Researcher: The target is a bacterial FAS1-like dehydratase domain-containing protein: MKQKAHLGASTTRTIVVERGLVKRFVEALEITDPMCIDEKAASQAGLGGLMLPHSAAGSLGDFAPLTDLLELKPKQVLHAQEHVSIFHPVCVGDELTITTTLRDVYEQQASGNPMGFVVIDVVGTGKKSDDVRFEAQRTLVVRGGLPRR

The starting design is a 94-residue minibinder: DEDLELALALLLSSLFLELKSKKDPNVYSISLDELAGLLPDSAPIVVKVSADKKTVSVIALSNFPDEIKQRIKRAIERFFEGKVTVTVRNKSDN

Predicted starting complex, target first:
């Protein structure tokens, strides 16, 4: 399978967690956790700013270069599963290094139809502290299977 | 256009993770089985974006409760700040 030659391909970028991004996720996901919506509550909990909802951490990844590398059509792609481990809360103002890595690719049949699976790791580390803040693994489903040529 | 469909898939994965993963405050996961067991028969949803990028149609390939369909609609509309109109239906809706 030709896509396996790309395993380990990665992108790295530095971001600052923006207040606007956190608020968009809070509103879209209908989050009620005070750490995500109330700056006083976040400060009293020792956070440096409003907390990004933990479920959104994986969305900080830079997926387009990897899906382009695999020659995927965006409309064929949908999310199948995700696992997120939070070691330290991600907060507005945090400066993070985000590494997005192609971990695995494989195919399976779903009712006789080929389905491609693309496993992507997203790791957020503190730029100053070098500590791992979160790890996410997303598996994308490719309807019709992976491109053959 | 192509980037929008990927962004929608990523937003929806965060939404489903938020809806399903309440038992462990520092570990979130959702599996294909938790996405309503839609495999092996089909993908759980189909997302279509209009040519002008102003309309998003989400078709659930299994029956989602009305509340979940409304939750999907609100999440997309809010995340994109009302710039898209969203419809969500089950494939089997009459």
């Amino acid at each position: 399978m030709k896509q396996k030659a790309h395993l380990g391909a990665s992108t790295t970028r530095t971001i600052v967690v923006e207040r606007g991004l956190v608020k968009r996720f809070v509103e879209a996901l209908e989050i009620t956790d005070p750490m995500c919506i109330d700056e006083k509550a976040a400060s009293q909990a020792g956070l440096g700013g409003l907390m990004l909802p933990h479920s959104a951490a994986g969305s900080l990844g830079d997926f387009a270069p990897l899906t382009d590398l695999l020659e995927l059509k965006p409309k064929q792609v949908l999310h199948a599963q995700e696992h997120v481990s939070i070691f330290h809360p991600v907060c507005v103002g945090d400066e993070l290094t985000i590494t997005t890595t192609l971990r695995d690719v494989y195919e399976q049949q779903a009712s006789g139809n080929p389905m491609g699976f693309v496993v992507i790791d997203v790791v957020g580390t503190g730029k100053k502290s070098d500590d791992v803040r979160f790890e996410a693994q997303r598996t994308l489903v490719v309807r019709g299977g992976l491109p053959r040529r | 256009d192509e980037d929008l469909e990927l962004a929608l898939a990523l937003l929806l994965s965060s939404l489903f993770l938020e809806l399903k993963s309440k038992k462990d405050p520092n570990v979130y996961s959702i599996s294909l089985d938790e996405l309503a067991g839609l495999l092996p028969d089909s993908a759980p949803i189909v997302v279509k974006v209009s040519a002008d990028k102003k309309t998003v149609s989400v078709i659930a390939l299994s029956n989602f409760p009305d509340e979940i369909k409304q939750r999907i609609k609100r999440a997309i509309e809010r995340f994109f700040e009302g710039k898209v109109t969203v419809t969500v239906r089950n494939k089997s809706d009459n």

Where does it sit?

Modeller: The binder's first helix lies against target Phe25, Leu29, Ser55, Ser59 and His79. Its first strand pairs with the target's strand at Val84, and its third helix covers target Arg24 through Glu30. All structures and binding changes here come from prediction, and none is measured.

Researcher: Binder Asp3 is in a loop with no steady target contact. How would binding shift with D3S?

Modeller: It would probably not shift. Serine makes no lasting contact either, so the starting design remains the incumbent, the best so far.

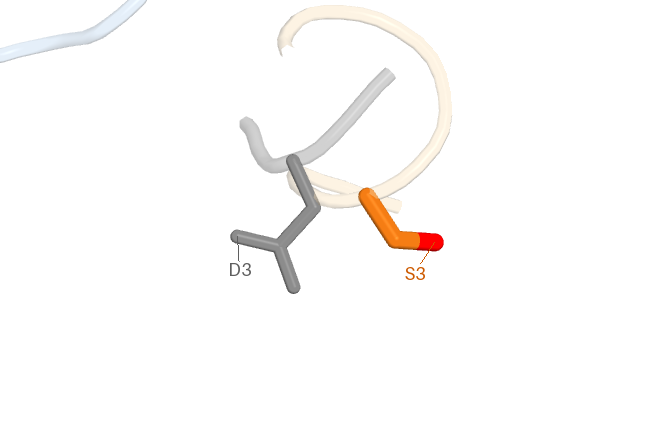
D3S, with no target residue near enough to draw; close-ups show old side chains in gray, new ones in orange and target residues in blue. The close-ups each come from a single predicted structure, whose polar contacts are dashed; the discussion ignores those that don't recur across predictions.

Researcher: In the binder's first helix, Ser14 hydrogen-bonds to target Ser59 and the Ser55 backbone. In its second, Leu32 grazes target Gln81 and Asp33 has no steady partner. Do S14A, L32F and D33I together strengthen or weaken the complex?

Modeller: They are predicted to strengthen it, and this variant becomes the incumbent. Ala14 rests against target Phe25, Leu29 and Ala56, a nonpolar patch that plausibly suits a methyl better than a hydroxyl. Phe32 lies on target His79 and Ala80, Ile33 on Ala80, and both form backbone hydrogen bonds with Ala80. No single substitution can take the credit.

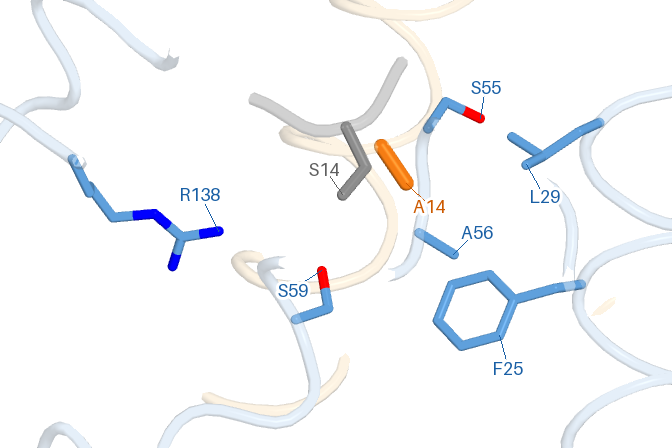
S14A with target Phe25, Leu29, Ser55, Ala56 and Ser59.

Researcher: Binder Phe80, in the third helix, only brushes target Arg24. What would you anticipate from F80G?

Modeller: A decline in predicted binding. Gly80 has no steady contact, although binder Glu81 gains a salt bridge to target Arg24. So little direct contact is lost that the cause may be internal: glycine destabilizes helices and removes bulk that could support the fold.

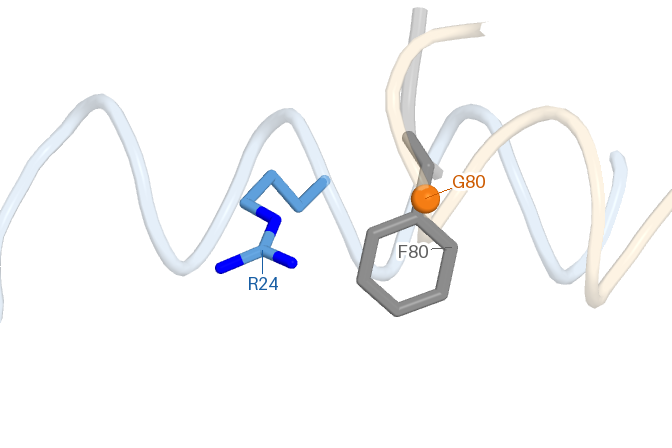
F80G beside target Arg24.

Researcher: How would binding respond if that same Phe80, at the edge of target Arg24, took on F80W?

Modeller: It would likely stay level. Tryptophan also just grazes Arg24, consistent with a large residue here mainly supporting the binder itself. The incumbent keeps Phe80.

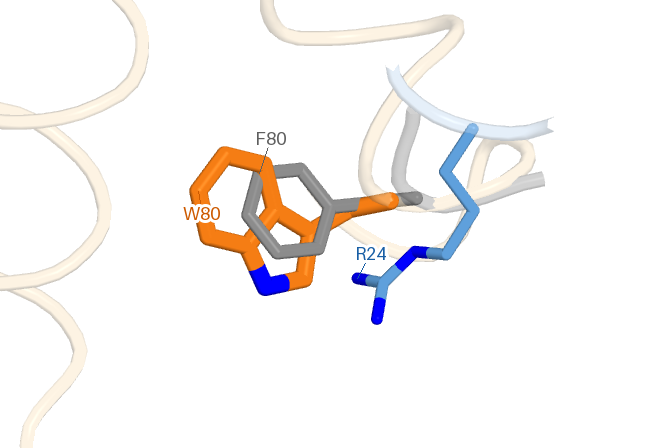
F80W beside target Arg24.

Researcher: Neighbouring binder Phe79 lies against target Arg24, Phe25 and Ala28, with a backbone hydrogen bond to Arg24. Does F79L strengthen or weaken the complex?

Modeller: It weakens it sharply in the prediction, leaving no reliable binding pose. Leucine is still hydrophobic, so I infer that this patch depends on the size and flat shape of the phenyl ring. Phe79 stays.

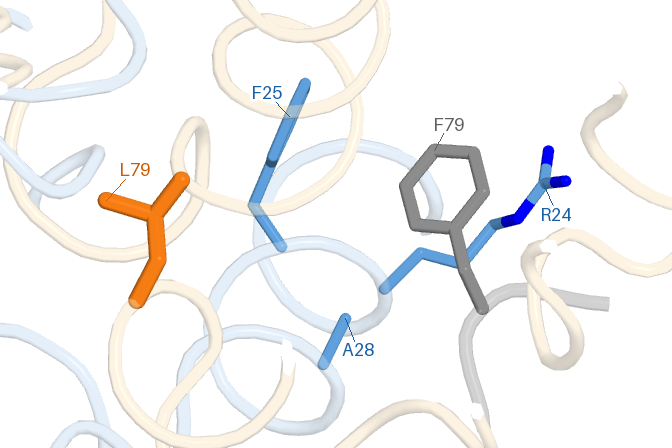
F79L with target Arg24, Phe25 and Ala28, the variant laid onto the earlier design's pose.

Researcher: Binder Leu10, in the first helix, touches target Ser59 and Phe63, and its backbone hydrogen-bonds to Ser59. What would you expect from L10I?

Modeller: Essentially no change in predicted binding. Ile10 keeps only the packing against Ser59, while binder Ala9 picks up target His79. Leucine's particular fit seems dispensable, but the incumbent stands.

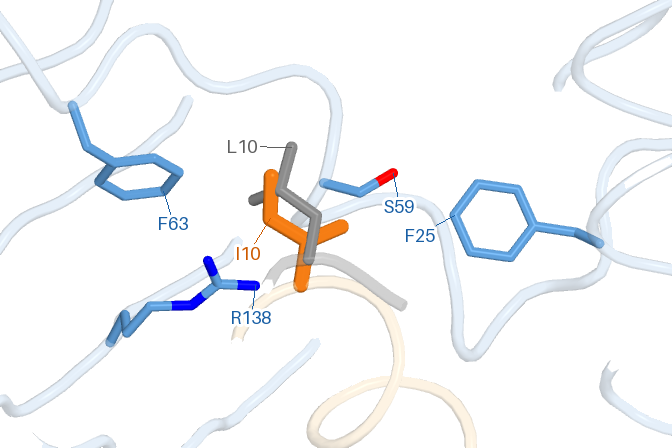
L10I with target Phe25, Ser59, Phe63 and Arg138.

Researcher: Binder Ile33 rests on target Ala80 and shares a backbone hydrogen bond with it. How would binding shift with I33V?

Modeller: It would probably hold, so Ile33 stays. Val33 has no steady target contact, which suggests that the earlier gain does not hinge on isoleucine's contacts here.

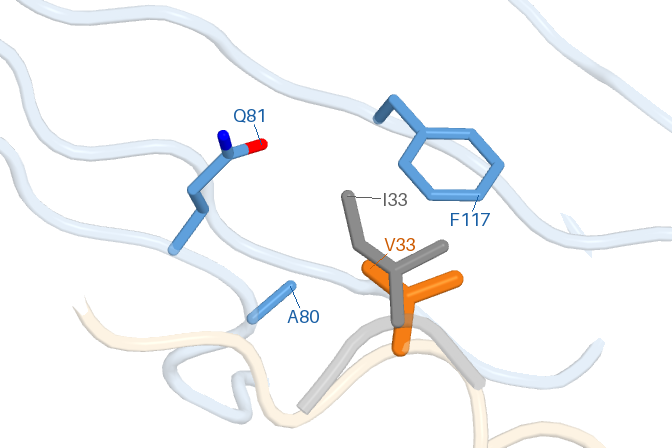
I33V with target Ala80, Gln81 and Phe117.

Researcher: Binder Leu11, in the first helix, touches target Phe25. Tyr28, in the first strand, lies on target His54 and pairs with the Val84 backbone. Leu38, in the second helix, has no steady partner. Do L11R, Y28T and L38N strengthen or weaken the complex?

Modeller: They are predicted to weaken it greatly, and no dependable pose emerges. Arginine would bring charge to a hydrophobic contact, threonine removes a ring, and asparagine might disturb the binder's own packing. Any could be responsible, and none is kept.

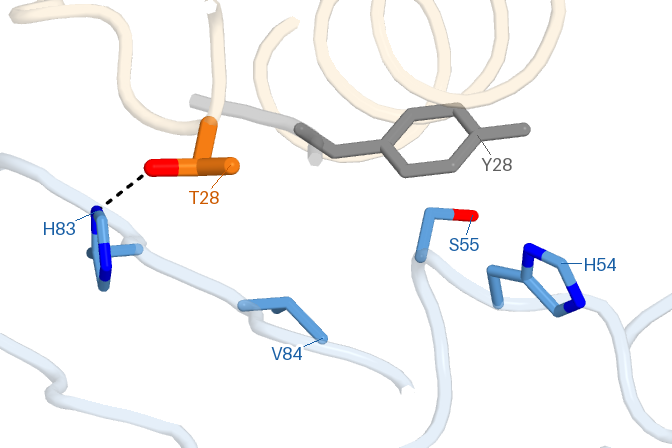
Y28T with target His54, Ser55, His83 and Val84.

Researcher: In the binder's third helix, Arg71 and Arg74 form salt bridges with target Glu30, and Arg71 also hydrogen-bonds to the Leu29 backbone. Phe79 covers target Arg24, Phe25 and Ala28. What do you anticipate from R71K, R74M and F79Y?

Modeller: A steep predicted decline, with no trustworthy pose. Methionine cannot form a salt bridge, lysine offers fewer hydrogen bonds than arginine, and tyrosine adds a hydroxyl at an already sensitive position. Their effects cannot be separated, and the incumbent stands.

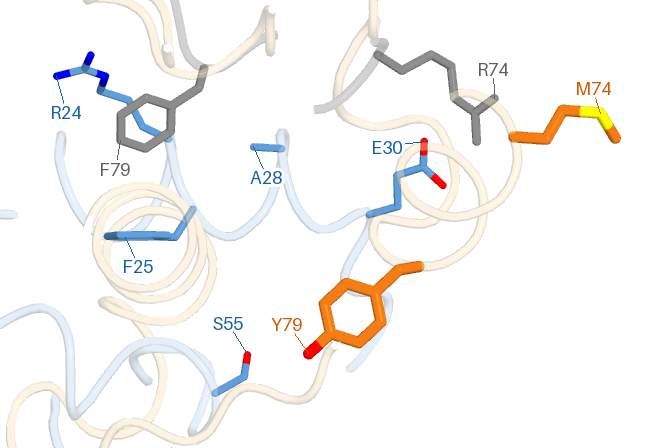
F79Y and R74M with target Arg24, Phe25, Ala28 and Glu30, the variant laid onto the earlier design's pose.

Researcher: Binder Asn26, in a loop, makes a backbone hydrogen bond with target Ile86. How would binding shift with N26T?

Modeller: It would probably stay much the same. Thr26 loses that contact, and binder Phe32 loses its backbone bond to target Ala80, so neither bond seems essential. Asn26 is retained.

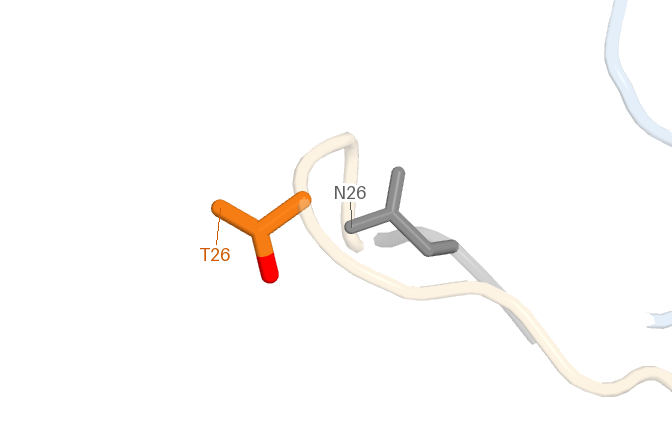
N26T, with the old binder laid onto the new pose and no target residue near enough to draw.

Researcher: Back to binder Tyr28, against target His54 and paired with Val84. Does Y28F strengthen or weaken the complex?

Modeller: Neither, according to the prediction. Phe28 only skims Val84, and the contacts don't explain why that loss costs so little. The hydroxyl appears optional, though the incumbent keeps it.

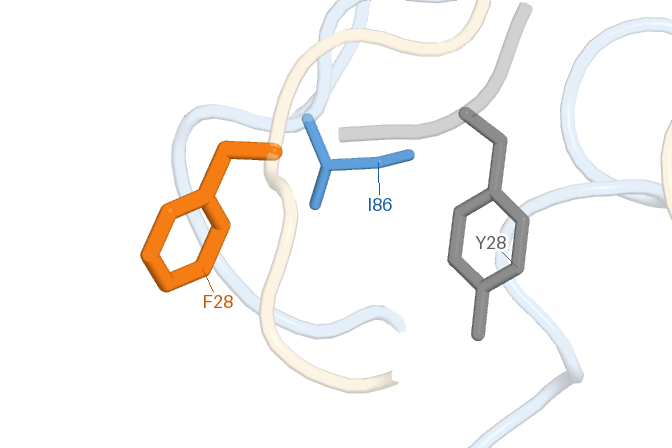
Y28F near target Ile86, with the old binder laid onto the new pose.

Researcher: Binder Ser13, in the first helix, touches and hydrogen-bonds to target His79. The backbone of Asp41, in a loop, bonds to target Arg143, and Phe79 sits on target Arg24, Phe25 and Ala28. What would you expect from S13N, D41G and F79I?

Modeller: A large fall in predicted binding, without a credible pose, so all are dropped. Losing Phe79 could suffice, given the leucine result, which leaves the effects of Asn13 and Gly41 unknown.

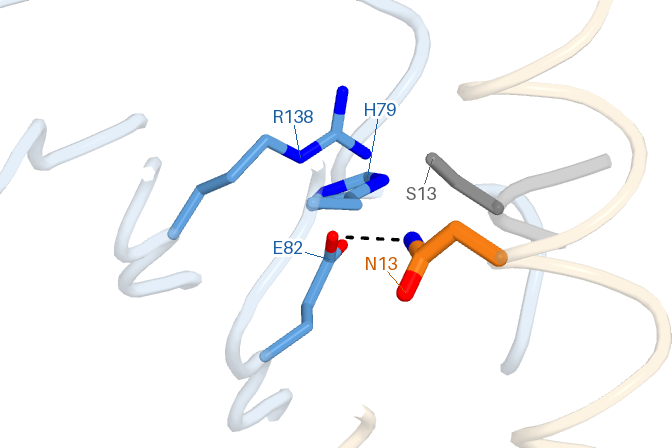
S13N with target His79, Glu82 and Arg138.

Researcher: How would binding shift if Ser13, with its hydrogen bond to target His79, took on S13T alone?

Modeller: It would probably strengthen, making this the new incumbent. Thr13 keeps the hydrogen bond and now packs against target Glu82. Binder Ala9 also meets target His79, and Ala14 meets Ser55. The added methyl likely fills space while the hydroxyl goes on serving its partner.

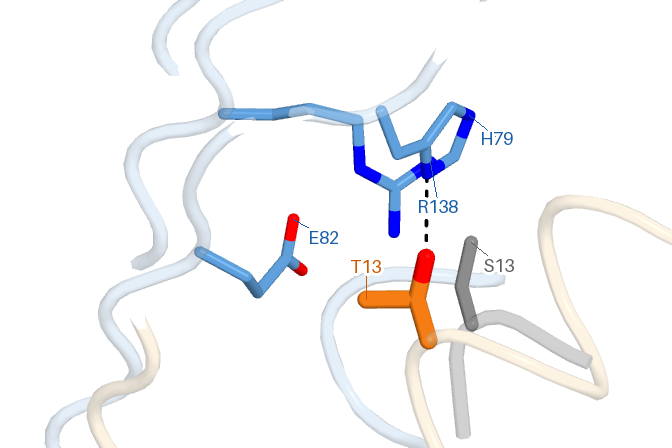
S13T with target His79, Glu82 and Arg138.

Researcher: Binder Ile45, in the second strand, has no steady target contact. Does I45L strengthen or weaken the complex?

Modeller: It is predicted to do neither. Leucine also stays clear of the target and presumably fills a similar role in the fold. Ile45 remains.

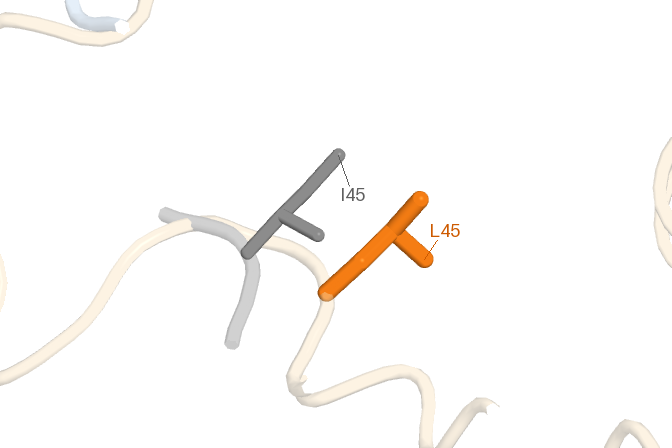
I45L, with no target residue near enough to draw.

Researcher: Binder Thr13 bonds to target His79 and touches Glu82. Pro44, in a loop, and Ser57, in the third strand, have no steady partners. What do you anticipate from T13S, P44G and S57D?

Modeller: Weaker predicted binding, so the incumbent stands. Ser13 keeps the hydrogen bond but loses Glu82, and the contacts that Ala9 and Ala14 had just gained disappear. That fits a useful methyl on threonine, although Gly44 and Asp57, still without target contacts, could affect the fold.

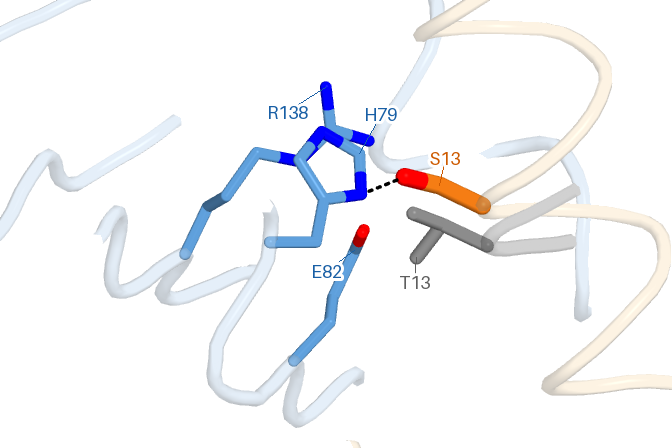
T13S with target His79, Glu82 and Arg138.

Researcher: In the incumbent, binder Leu10 rests against target Ser59. How would binding shift with L10N?

Modeller: It would likely strengthen, and this variant becomes the incumbent. Asn10 still touches Ser59 and adds a hydrogen bond to target Arg138. Its amide can accept a bond that neither leucine nor isoleucine can, which may explain why exchanging those two made no difference.

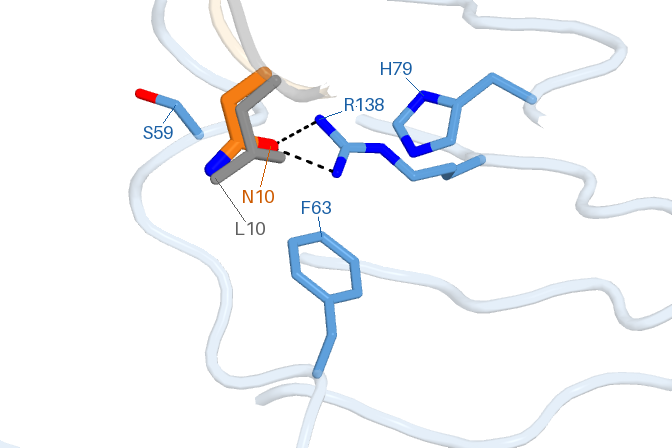
L10N with target Ser59, Phe63, His79 and Arg138.

Researcher: Binder Asn26 touches target Ile86 and bonds to its backbone. Ser29, in the first strand, lies against target His83, and Ile33 now rests on target Ala80 and Phe117. Do N26L, S29Q and I33M strengthen or weaken the complex?

Modeller: They weaken it in the prediction, and the binder sits differently. Leu26 has no steady contact. Gln29 reaches target Leu78 and hydrogen-bonds to Arg143, while Met33 touches target Ala80 and pairs with the His79 backbone. The new contacts apparently do not make up for the old arrangement. No single cause is isolated, and none is kept.

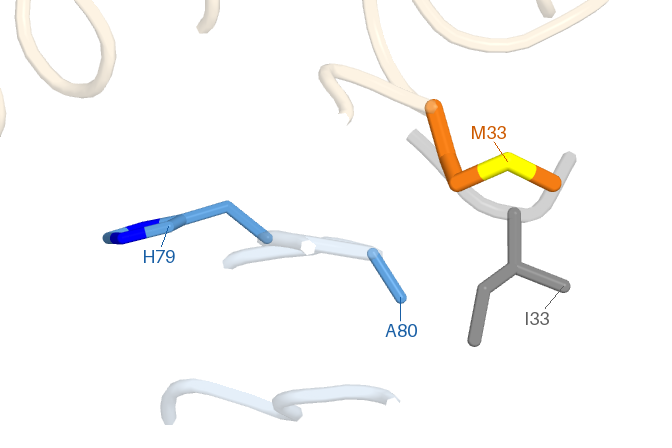
I33M with target His79 and Ala80, the old binder laid onto the new pose.

Researcher: What would you expect from I45V, at the binder strand position that has no steady target contact?

Modeller: Essentially no predicted change. Valine makes no contact either, so this position seems to tolerate similar aliphatic residues. The incumbent is unchanged.

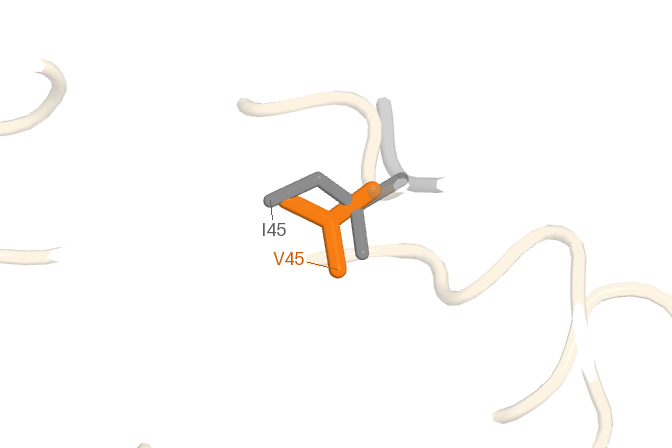
I45V, with no target residue near enough to draw.

Researcher: Which design is best overall?

Modeller: The one carrying L10N, S13T, S14A, L32F and D33I, which has a confidently modelled interface and is predicted to bind far better than the start: DEDLELALANLLTALFLELKSKKDPNVYSISFIELAGLLPDSAPIVVKVSADKKTVSVIALSNFPDEIKQRIKRAIERFFEGKVTVTVRNKSDN

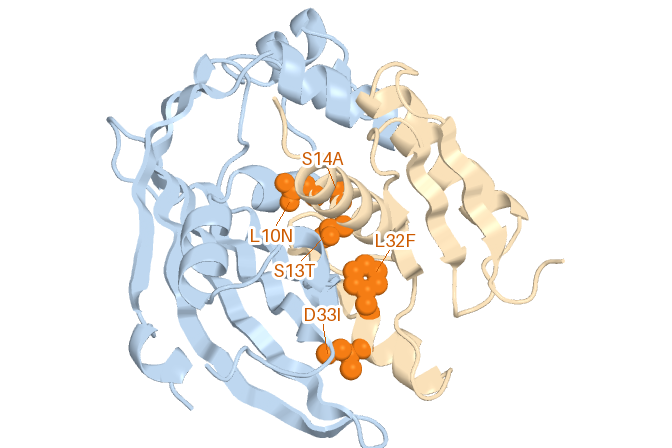
The final complex, with the target pale blue, the binder pale orange and side chains that differ from the start as orange spheres.

Researcher: What does this target want from a binder?

Modeller: The predictions favor phenylalanine at binder position 79, against target Arg24, Phe25 and Ala28. On the first helix, they favor a hydrogen-bond acceptor at 10 for target Arg138, and threonine at 13 for His79 and Glu82. Alanine at 14, facing target Leu29 and Ala56, is favored as a set with hydrophobic residues at 32 and 33, over Ala80.

The best model also keeps binder Leu11 on target Phe25, strand pairing with target Glu82 and Val84, and arginines around target Glu30, though none of these is tested in isolation. The predictions argue against replacing binder Phe79, putting glycine at 80, or enlarging 26, 29 and 33 together. Conservative substitutions away from the interface offer no expected gain.